Scientist: The target is the viral A-type inclusion protein from Finegoldia.

Target sequence: MNINERFNSIKERLDKAKEDKNRAEIALENLEKQKEDILNQLKELKIDPENLESEIIKLKNQIEQDLQKAEELLPDAKN

Starting binder: SRKARRMAKLKRLAEEVERAGNKAREVLKRVIESGDTSPEAREAARTLRRAIRRAERGAKGIDLEKKTVALQ

Folding the sequences together gives this model.
């Protein structure tokens, strides 16, 4: 392989690397937009994303308490 | 894996929230179909509607967290 062929091979590899970098940057930008959208939706729900599991457990307990309260108000609550 | 364990935990939480919400919906349906308009029945219906809203909020939050985990 002569010197010109080695230069062309290097140039082709550099062009490929540039294309791969550009593609990766676009993919990263799309992921960042998805993350921002998810965080905005969590903010609208008033759920703290850092404490999501504990927030969900609280909601479940509140639902179960509401169920118990409602059943106590109904005519067939307990014998 | 850590990601798979996290997804399994979220699935179990979602099932628990959905089960509680479905029970609240079932009880509310019975109250409405009974035609009972007493103050007690109206308060029960209000309480059940609040429980359903909480279940829907919880289910949405879990769905959003599943998407977050999928991005990692």
């Amino acid at each position: 392989m002569n010197i010109n062929e080695r230069f062309n091979s290097i140039k082709e590899r550099l062009d490929k690397a540039k294309e791969d970098k550009n593609r990766a940057e676009i993919a990263l930008e799309n992921l960042e937009k998805q993350k921002e959208d998810i965080l905005n939706q969590l903010k609208e729900l008033k759920i703290d994303p850092e404490n999501l599991e504990s927030e969900i457990i609280k909601l479940k307990n509140q639902i179960e308490q509401d169920l118990q309260k409602a059943e106590e108000l109904l005519p067939d609550a307990k014998n | 894996s850590r990601k798979a364990r996290r997804m399994a935990k979220l699935k179990r939480l979602a099932e628990e929230v959905e089960r509680a919400g479905n029970k609240a919906r079932e009880v509310l349906k019975r109250v409405i179909e009974s035609g009972d308009t007493s103050p007690e029945a109206r308060e029960a219906a209000r309480t059940l509607r609040r429980a359903i809203r909480r279940a829907e909020r919880g289910a949405k939050g879990i769905d959003l967290e599943k998407k977050t985990v999928a991005l990692q």

All structures and binding effects here are computed, not measured.

The first trial is G61D, in the binder's second helix, where Gly61 only grazes target Leu42, Leu45, Ile47 and Leu52. I only have budget for variants that improve binding. Does it qualify?

Colleague: It doesn't; predicted binding drops sharply. The model finds no reliable pose, so Asp61's contacts are unknown. The likely problem is the cost of burying a charge among hydrophobic side chains. The starting binder remains the parent sequence.

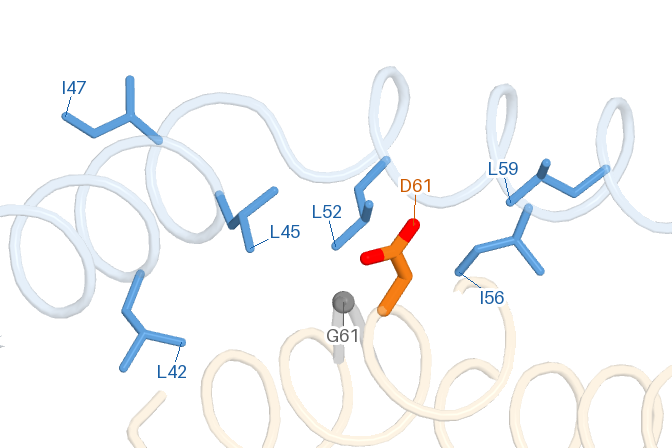
G61D, with the old residue gray, the new one orange, and target Leu42, Leu45, Ile47, Leu52, Ile56 and Leu59 blue. Each close-up shows one of several predicted models, with close polar atoms joined by dashes; some don't hold up in repeat predictions, and the text doesn't count them.

Scientist: In the first helix, Ala20 rests against target Ile63, and Val27 brushes target Leu74. Tell me if A20L with V27M compromises binding.

Colleague: It doesn't; the pair is predicted to strengthen it. Leu20 covers target Ile63, Glu64 and Leu67, while Met27 meets target Ala70 and Glu71. Binder Lys23 gains a salt bridge to target Glu71, though binder Ala24 and Ala51 lose touch with target Leu67 and Ile63, respectively. Larger nonpolar side chains probably fill the space between the helices better, but neither substitution can be credited alone. Both enter the parent sequence.

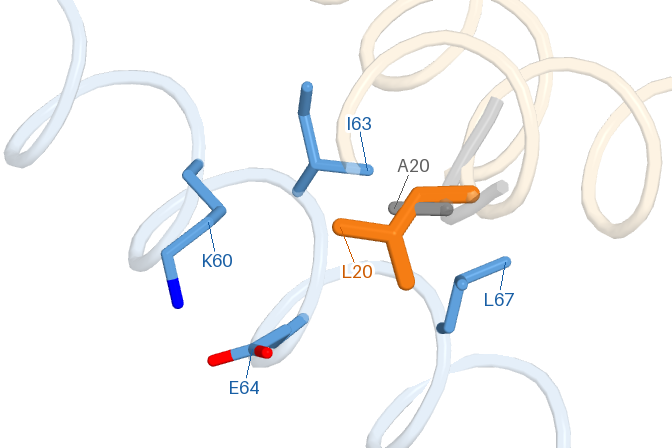
A20L beside target Lys60, Ile63, Glu64 and Leu67.

Scientist: Binder Gly61 now lies loosely against target Leu45, Ile47, Leu52 and Ile56. Is binding lower or higher after G61L?

Colleague: Higher, in the prediction. Leu61 nestles against target Ile47, Leu52, Glu55 and Ile56. Binder Leu71 gains contact with target Lys35, while binder Arg57 lets go of target Leu45 and the Lys46 backbone, and binder Glu65 nears the similarly charged target Glu53. Leucine probably fills a hydrophobic hollow that glycine leaves empty, and it also suits a helix better. G61L is carried forward.

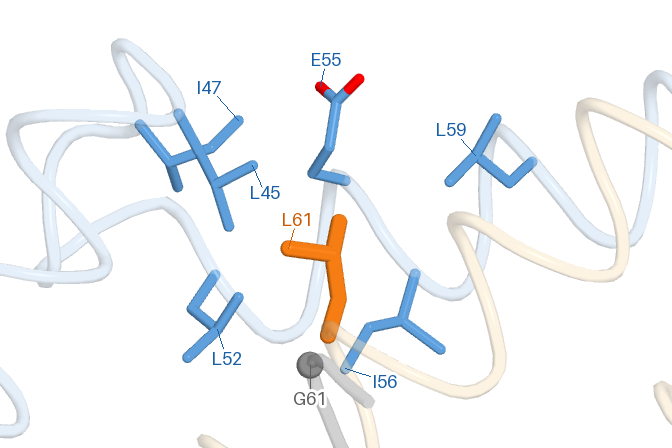
G61L among target Leu45, Ile47, Leu52, Glu55, Ile56 and Leu59.

Scientist: Farther along the second helix, Thr68 just reaches target Ile38. Does T68S qualify as an improvement?

Colleague: It doesn't; predicted binding is flat. Ser68 makes similarly faint contact with that isoleucine, suggesting that threonine's methyl group adds little. Thr68 stays.

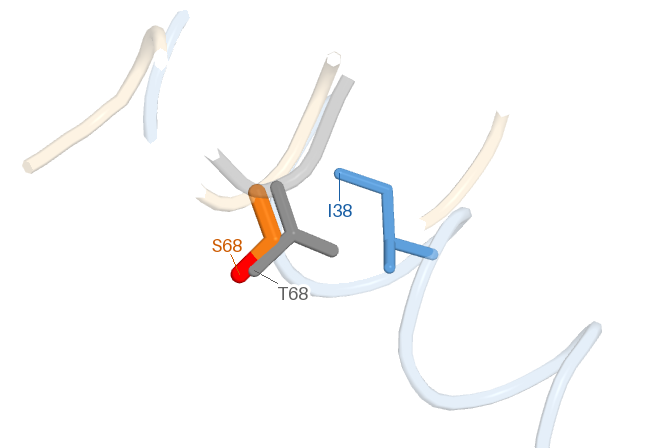
T68S near target Ile38.

Scientist: Arg57, in the same helix, leans on target Leu59. Tell me if R57K compromises binding.

Colleague: No, modelled binding is intact, at about the same level. Lys57 keeps that contact, although binder Leu61 loses target Glu55. Either long side chain seems able to lay its hydrocarbon stem against the leucine. The parent sequence keeps Arg57.

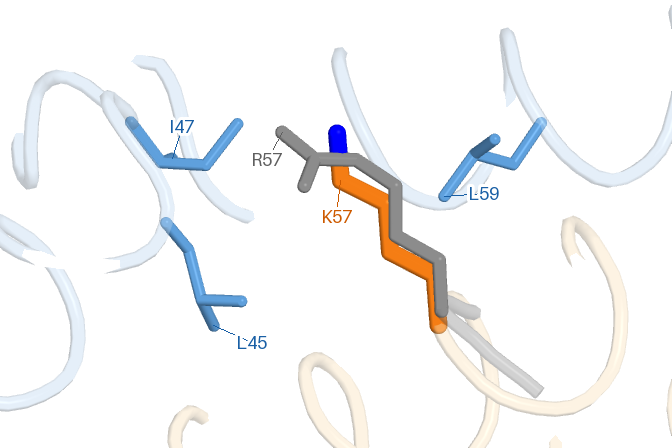
R57K beside target Leu45, Ile47 and Leu59.

Scientist: Back to binder Thr68 and its glancing contact with target Ile38. Is binding lower or higher after T68L?

Colleague: It is predicted to be higher. Leu68 packs properly against target Ile38, probably because it offers the reach and nonpolar surface that threonine and serine lack. T68L joins the parent sequence.

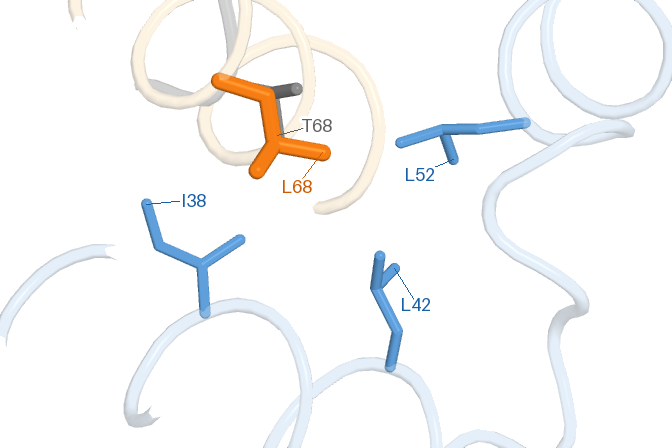
T68L with target Ile38, Leu42 and Leu52.

Scientist: In the second helix, Ala55 skims target Ile63, and Leu61 sits against target Ile47, Leu52 and Ile56. Does A55I with L61R earn a place in my budget?

Colleague: It doesn't; computed binding falls steeply. Ile55 packs against target Ile63. Arg61 keeps target Ile47 and Leu52 and hydrogen-bonds to the Asp48 backbone, but loses Ile56. Binder Leu13 and Arg57 also part from target Lys60 and Leu59, respectively. Charge in the hydrophobic hollow is the likely cause, as with G61D, though A55I may contribute. Neither is kept.

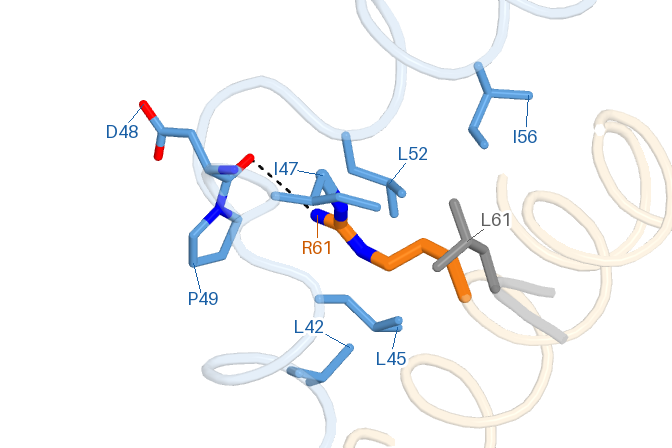
L61R with nearby target residues, including Ile47, Asp48, Leu52 and Ile56.

Scientist: Binder Glu65, one helical turn past Leu61, touches target Leu52 and sits near the negative charge of target Glu53. Tell me if E65P compromises binding.

Colleague: Yes, predicted binding is compromised. Pro65 has no lasting target contact, although binder Leu61 picks up target Leu45. The lost packing and proline's tendency to disrupt helices probably outweigh any relief from charge repulsion. Glu65 stays.

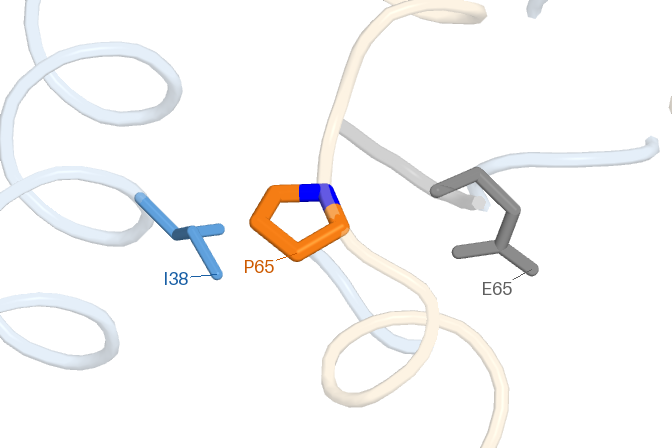
E65P near target Ile38, with the old binder overlaid on the new pose.

Scientist: Glu15, in the binder's first helix, makes no consistent contact with the target. Is binding lower or higher after E15R?

Colleague: Neither; the prediction is essentially the same. Arg15 doesn't engage the target either, which presumably explains why reversing the charge matters so little. The parent sequence is unchanged.

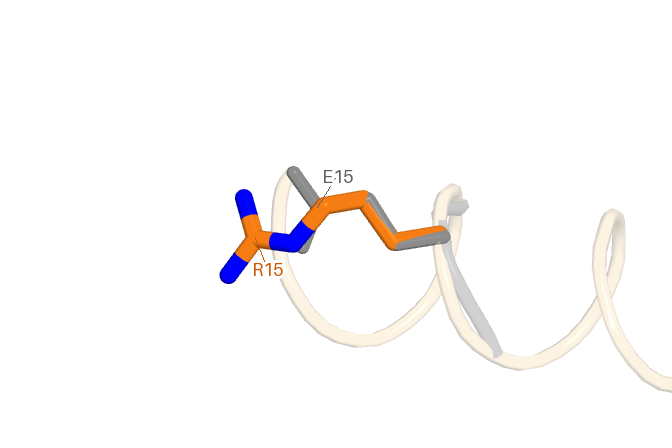
E15R, with no target residue close enough to show.

Scientist: Ala51, in the second helix, touches target Asp66. Does A51T qualify as an improvement?

Colleague: It doesn't; computed binding is flat. Thr51 touches target Leu67 instead, and binder Glu65 gains target Ile56. Meanwhile, binder Ala44 and Thr47 lose target Ala70 and Lys69, respectively. The gains and losses may cancel, and Ala51 stays.

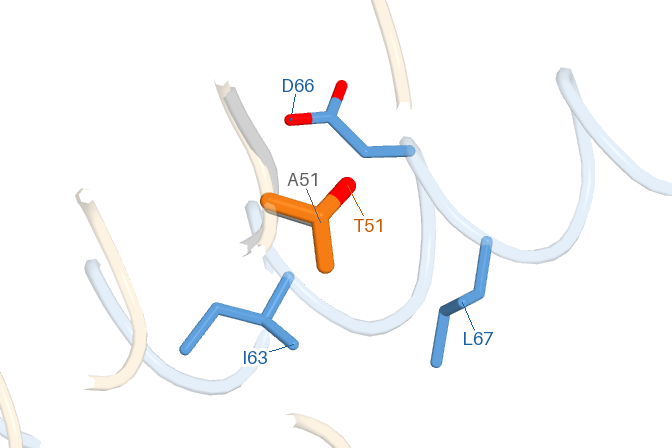
A51T beside target Ile63, Asp66 and Leu67.

Scientist: Tell me if A51V, replacing that same alanine against target Asp66, compromises binding.

Colleague: No, binding is expected to hold about level. Val51 reaches both target Asp66 and Leu67, but binder Leu20, Lys23 and Ala44 lose target Glu64, Leu67 and Ala70, respectively. Extra bulk here again seems only to redistribute contacts, so it isn't adopted.

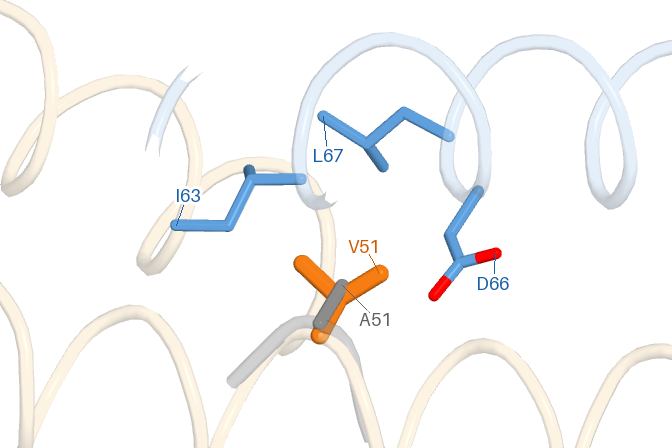
A51V beside target Ile63, Asp66 and Leu67.

Scientist: In the second helix, Glu43 lies against target Lys69 and Leu73, forming a salt bridge with the lysine. Binder Lys60 hydrogen-bonds to target Gln41 and touches target Leu45. Is binding lower or higher after E43A with K60R?

Colleague: Neither; it is predicted to be much the same. Ala43 only grazes target Leu73, which binder Glu40 no longer packs against. Arg60 keeps target Leu45 but lacks the hydrogen bond. These polar links appear dispensable, although the substitutions could mask each other. Neither is carried forward.

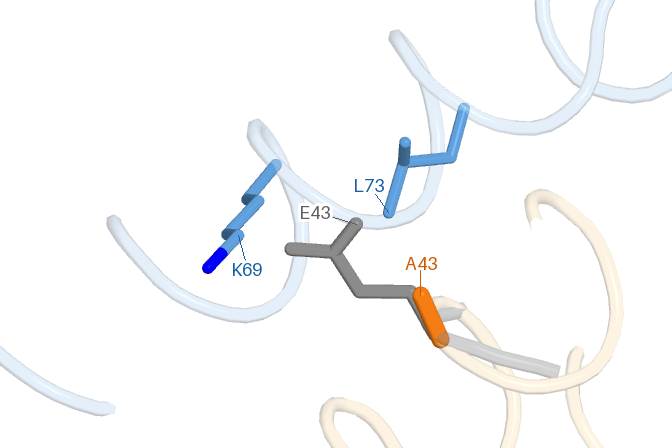
E43A near target Lys69 and Leu73.

Scientist: Glu16, in the first helix, rests on target Lys60, and binder Glu43 pairs with target Lys69. Is E16D with E43D worth my budget?

Colleague: It isn't; modelled binding is flat. Asp16 still touches target Lys60, though binder Leu13 no longer does, and Asp43 retains the salt bridge and target Leu73. The shorter acids apparently do much the same job. Both glutamates stay.

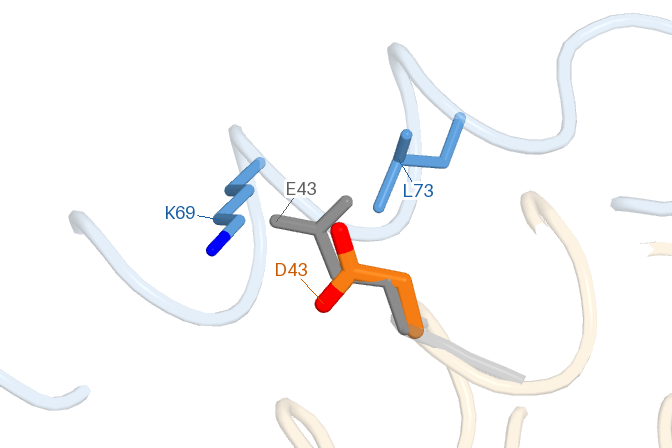
E43D near target Lys69 and Leu73.

Scientist: Tell me if E43R compromises binding, given that glutamate's contacts with target Lys69 and Leu73.

Colleague: No, predicted binding is about unchanged. Arg43 still touches target Leu73, but puts a positive charge near target Lys69. Tolerance of this reversal suggests that the salt bridge contributes little, perhaps because water screens it. Glu43 remains.

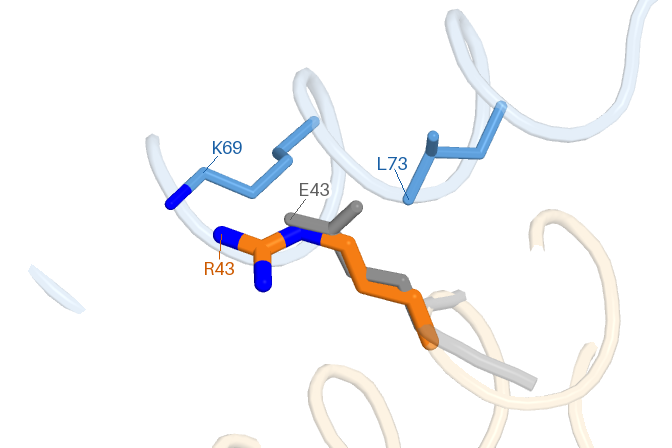
E43R near target Lys69 and Leu73.

Scientist: Along the second helix, Thr47 contacts target Asp66 and Lys69, and binder Lys67 contacts target Ile38. Is binding lower or higher after T47I with K67R?

Colleague: Neither; essentially the same in the model. Binder Ile47 keeps only target Asp66. Arg67 retains target Ile38 and adds a salt bridge to target Asp37, while binder Glu43 loses its packing and bridge with target Lys69. These changes may offset each other, or each may be minor. The parent sequence stands.

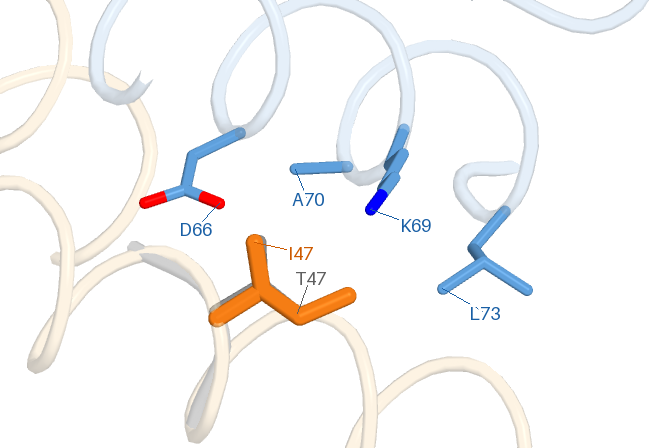
T47I beside target Asp66, Lys69, Ala70 and Leu73.

Scientist: Does T47I qualify by itself, replacing the threonine that touches target Asp66 and Lys69?

Colleague: It doesn't; predicted binding is flat. Binder Ile47 again keeps target Asp66, binder Glu43 separates from target Lys69, and binder Leu71 loses target Leu31. Since the outcome matches the paired trial, K67R probably adds little either. Thr47 stays.

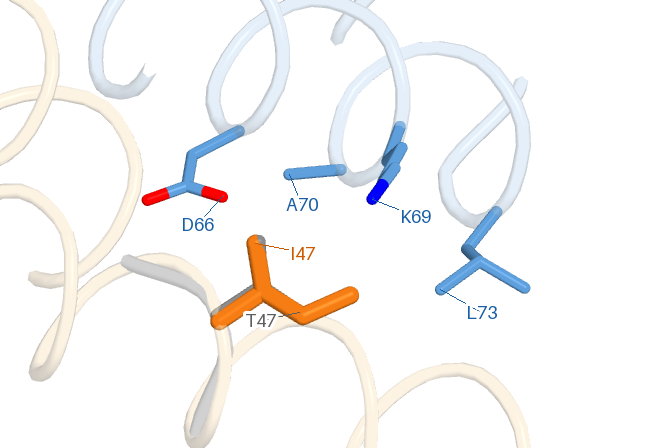
T47I alone, beside target Asp66, Lys69, Ala70 and Leu73.

Scientist: Which design comes out best overall?

Colleague: The parent sequence carrying A20L, V27M, G61L and T68L. It is predicted to bind far better than the start, with a confidently modelled interface.

Final binder: SRKARRMAKLKRLAEEVERLGNKAREMLKRVIESGDTSPEAREAARTLRRAIRRAERGAKLIDLEKKLVALQ

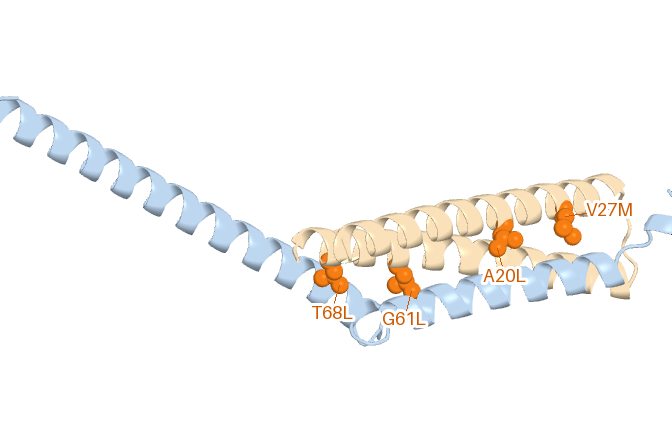
The final complex, with the target pale blue, the binder pale orange, and side chains that differ from the start as orange spheres.

Scientist: What does this target want from a binder?

Colleague: The predictions favor sizeable nonpolar side chains along its hydrophobic helical surface. Binder Leu61 fits against target Ile47, Leu52 and Ile56, and binder Leu68 against target Ile38. Binder Leu20 and Met27, supported only as a pair, cover the target from Ile63 to Glu71. Binder Ala44, Arg54 and Leu64 also pack into the modelled interface, with Arg54 forming a salt bridge to target Asp66, but no trial tests them.

The substitutions tried at binder positions 15, 16, 43, 47, 51, 57, 60 and 67 make little predicted difference, even when salt bridges come or go. The predictions argue against proline at binder position 65, against leaving 61 and 68 small, and above all against charge at 61.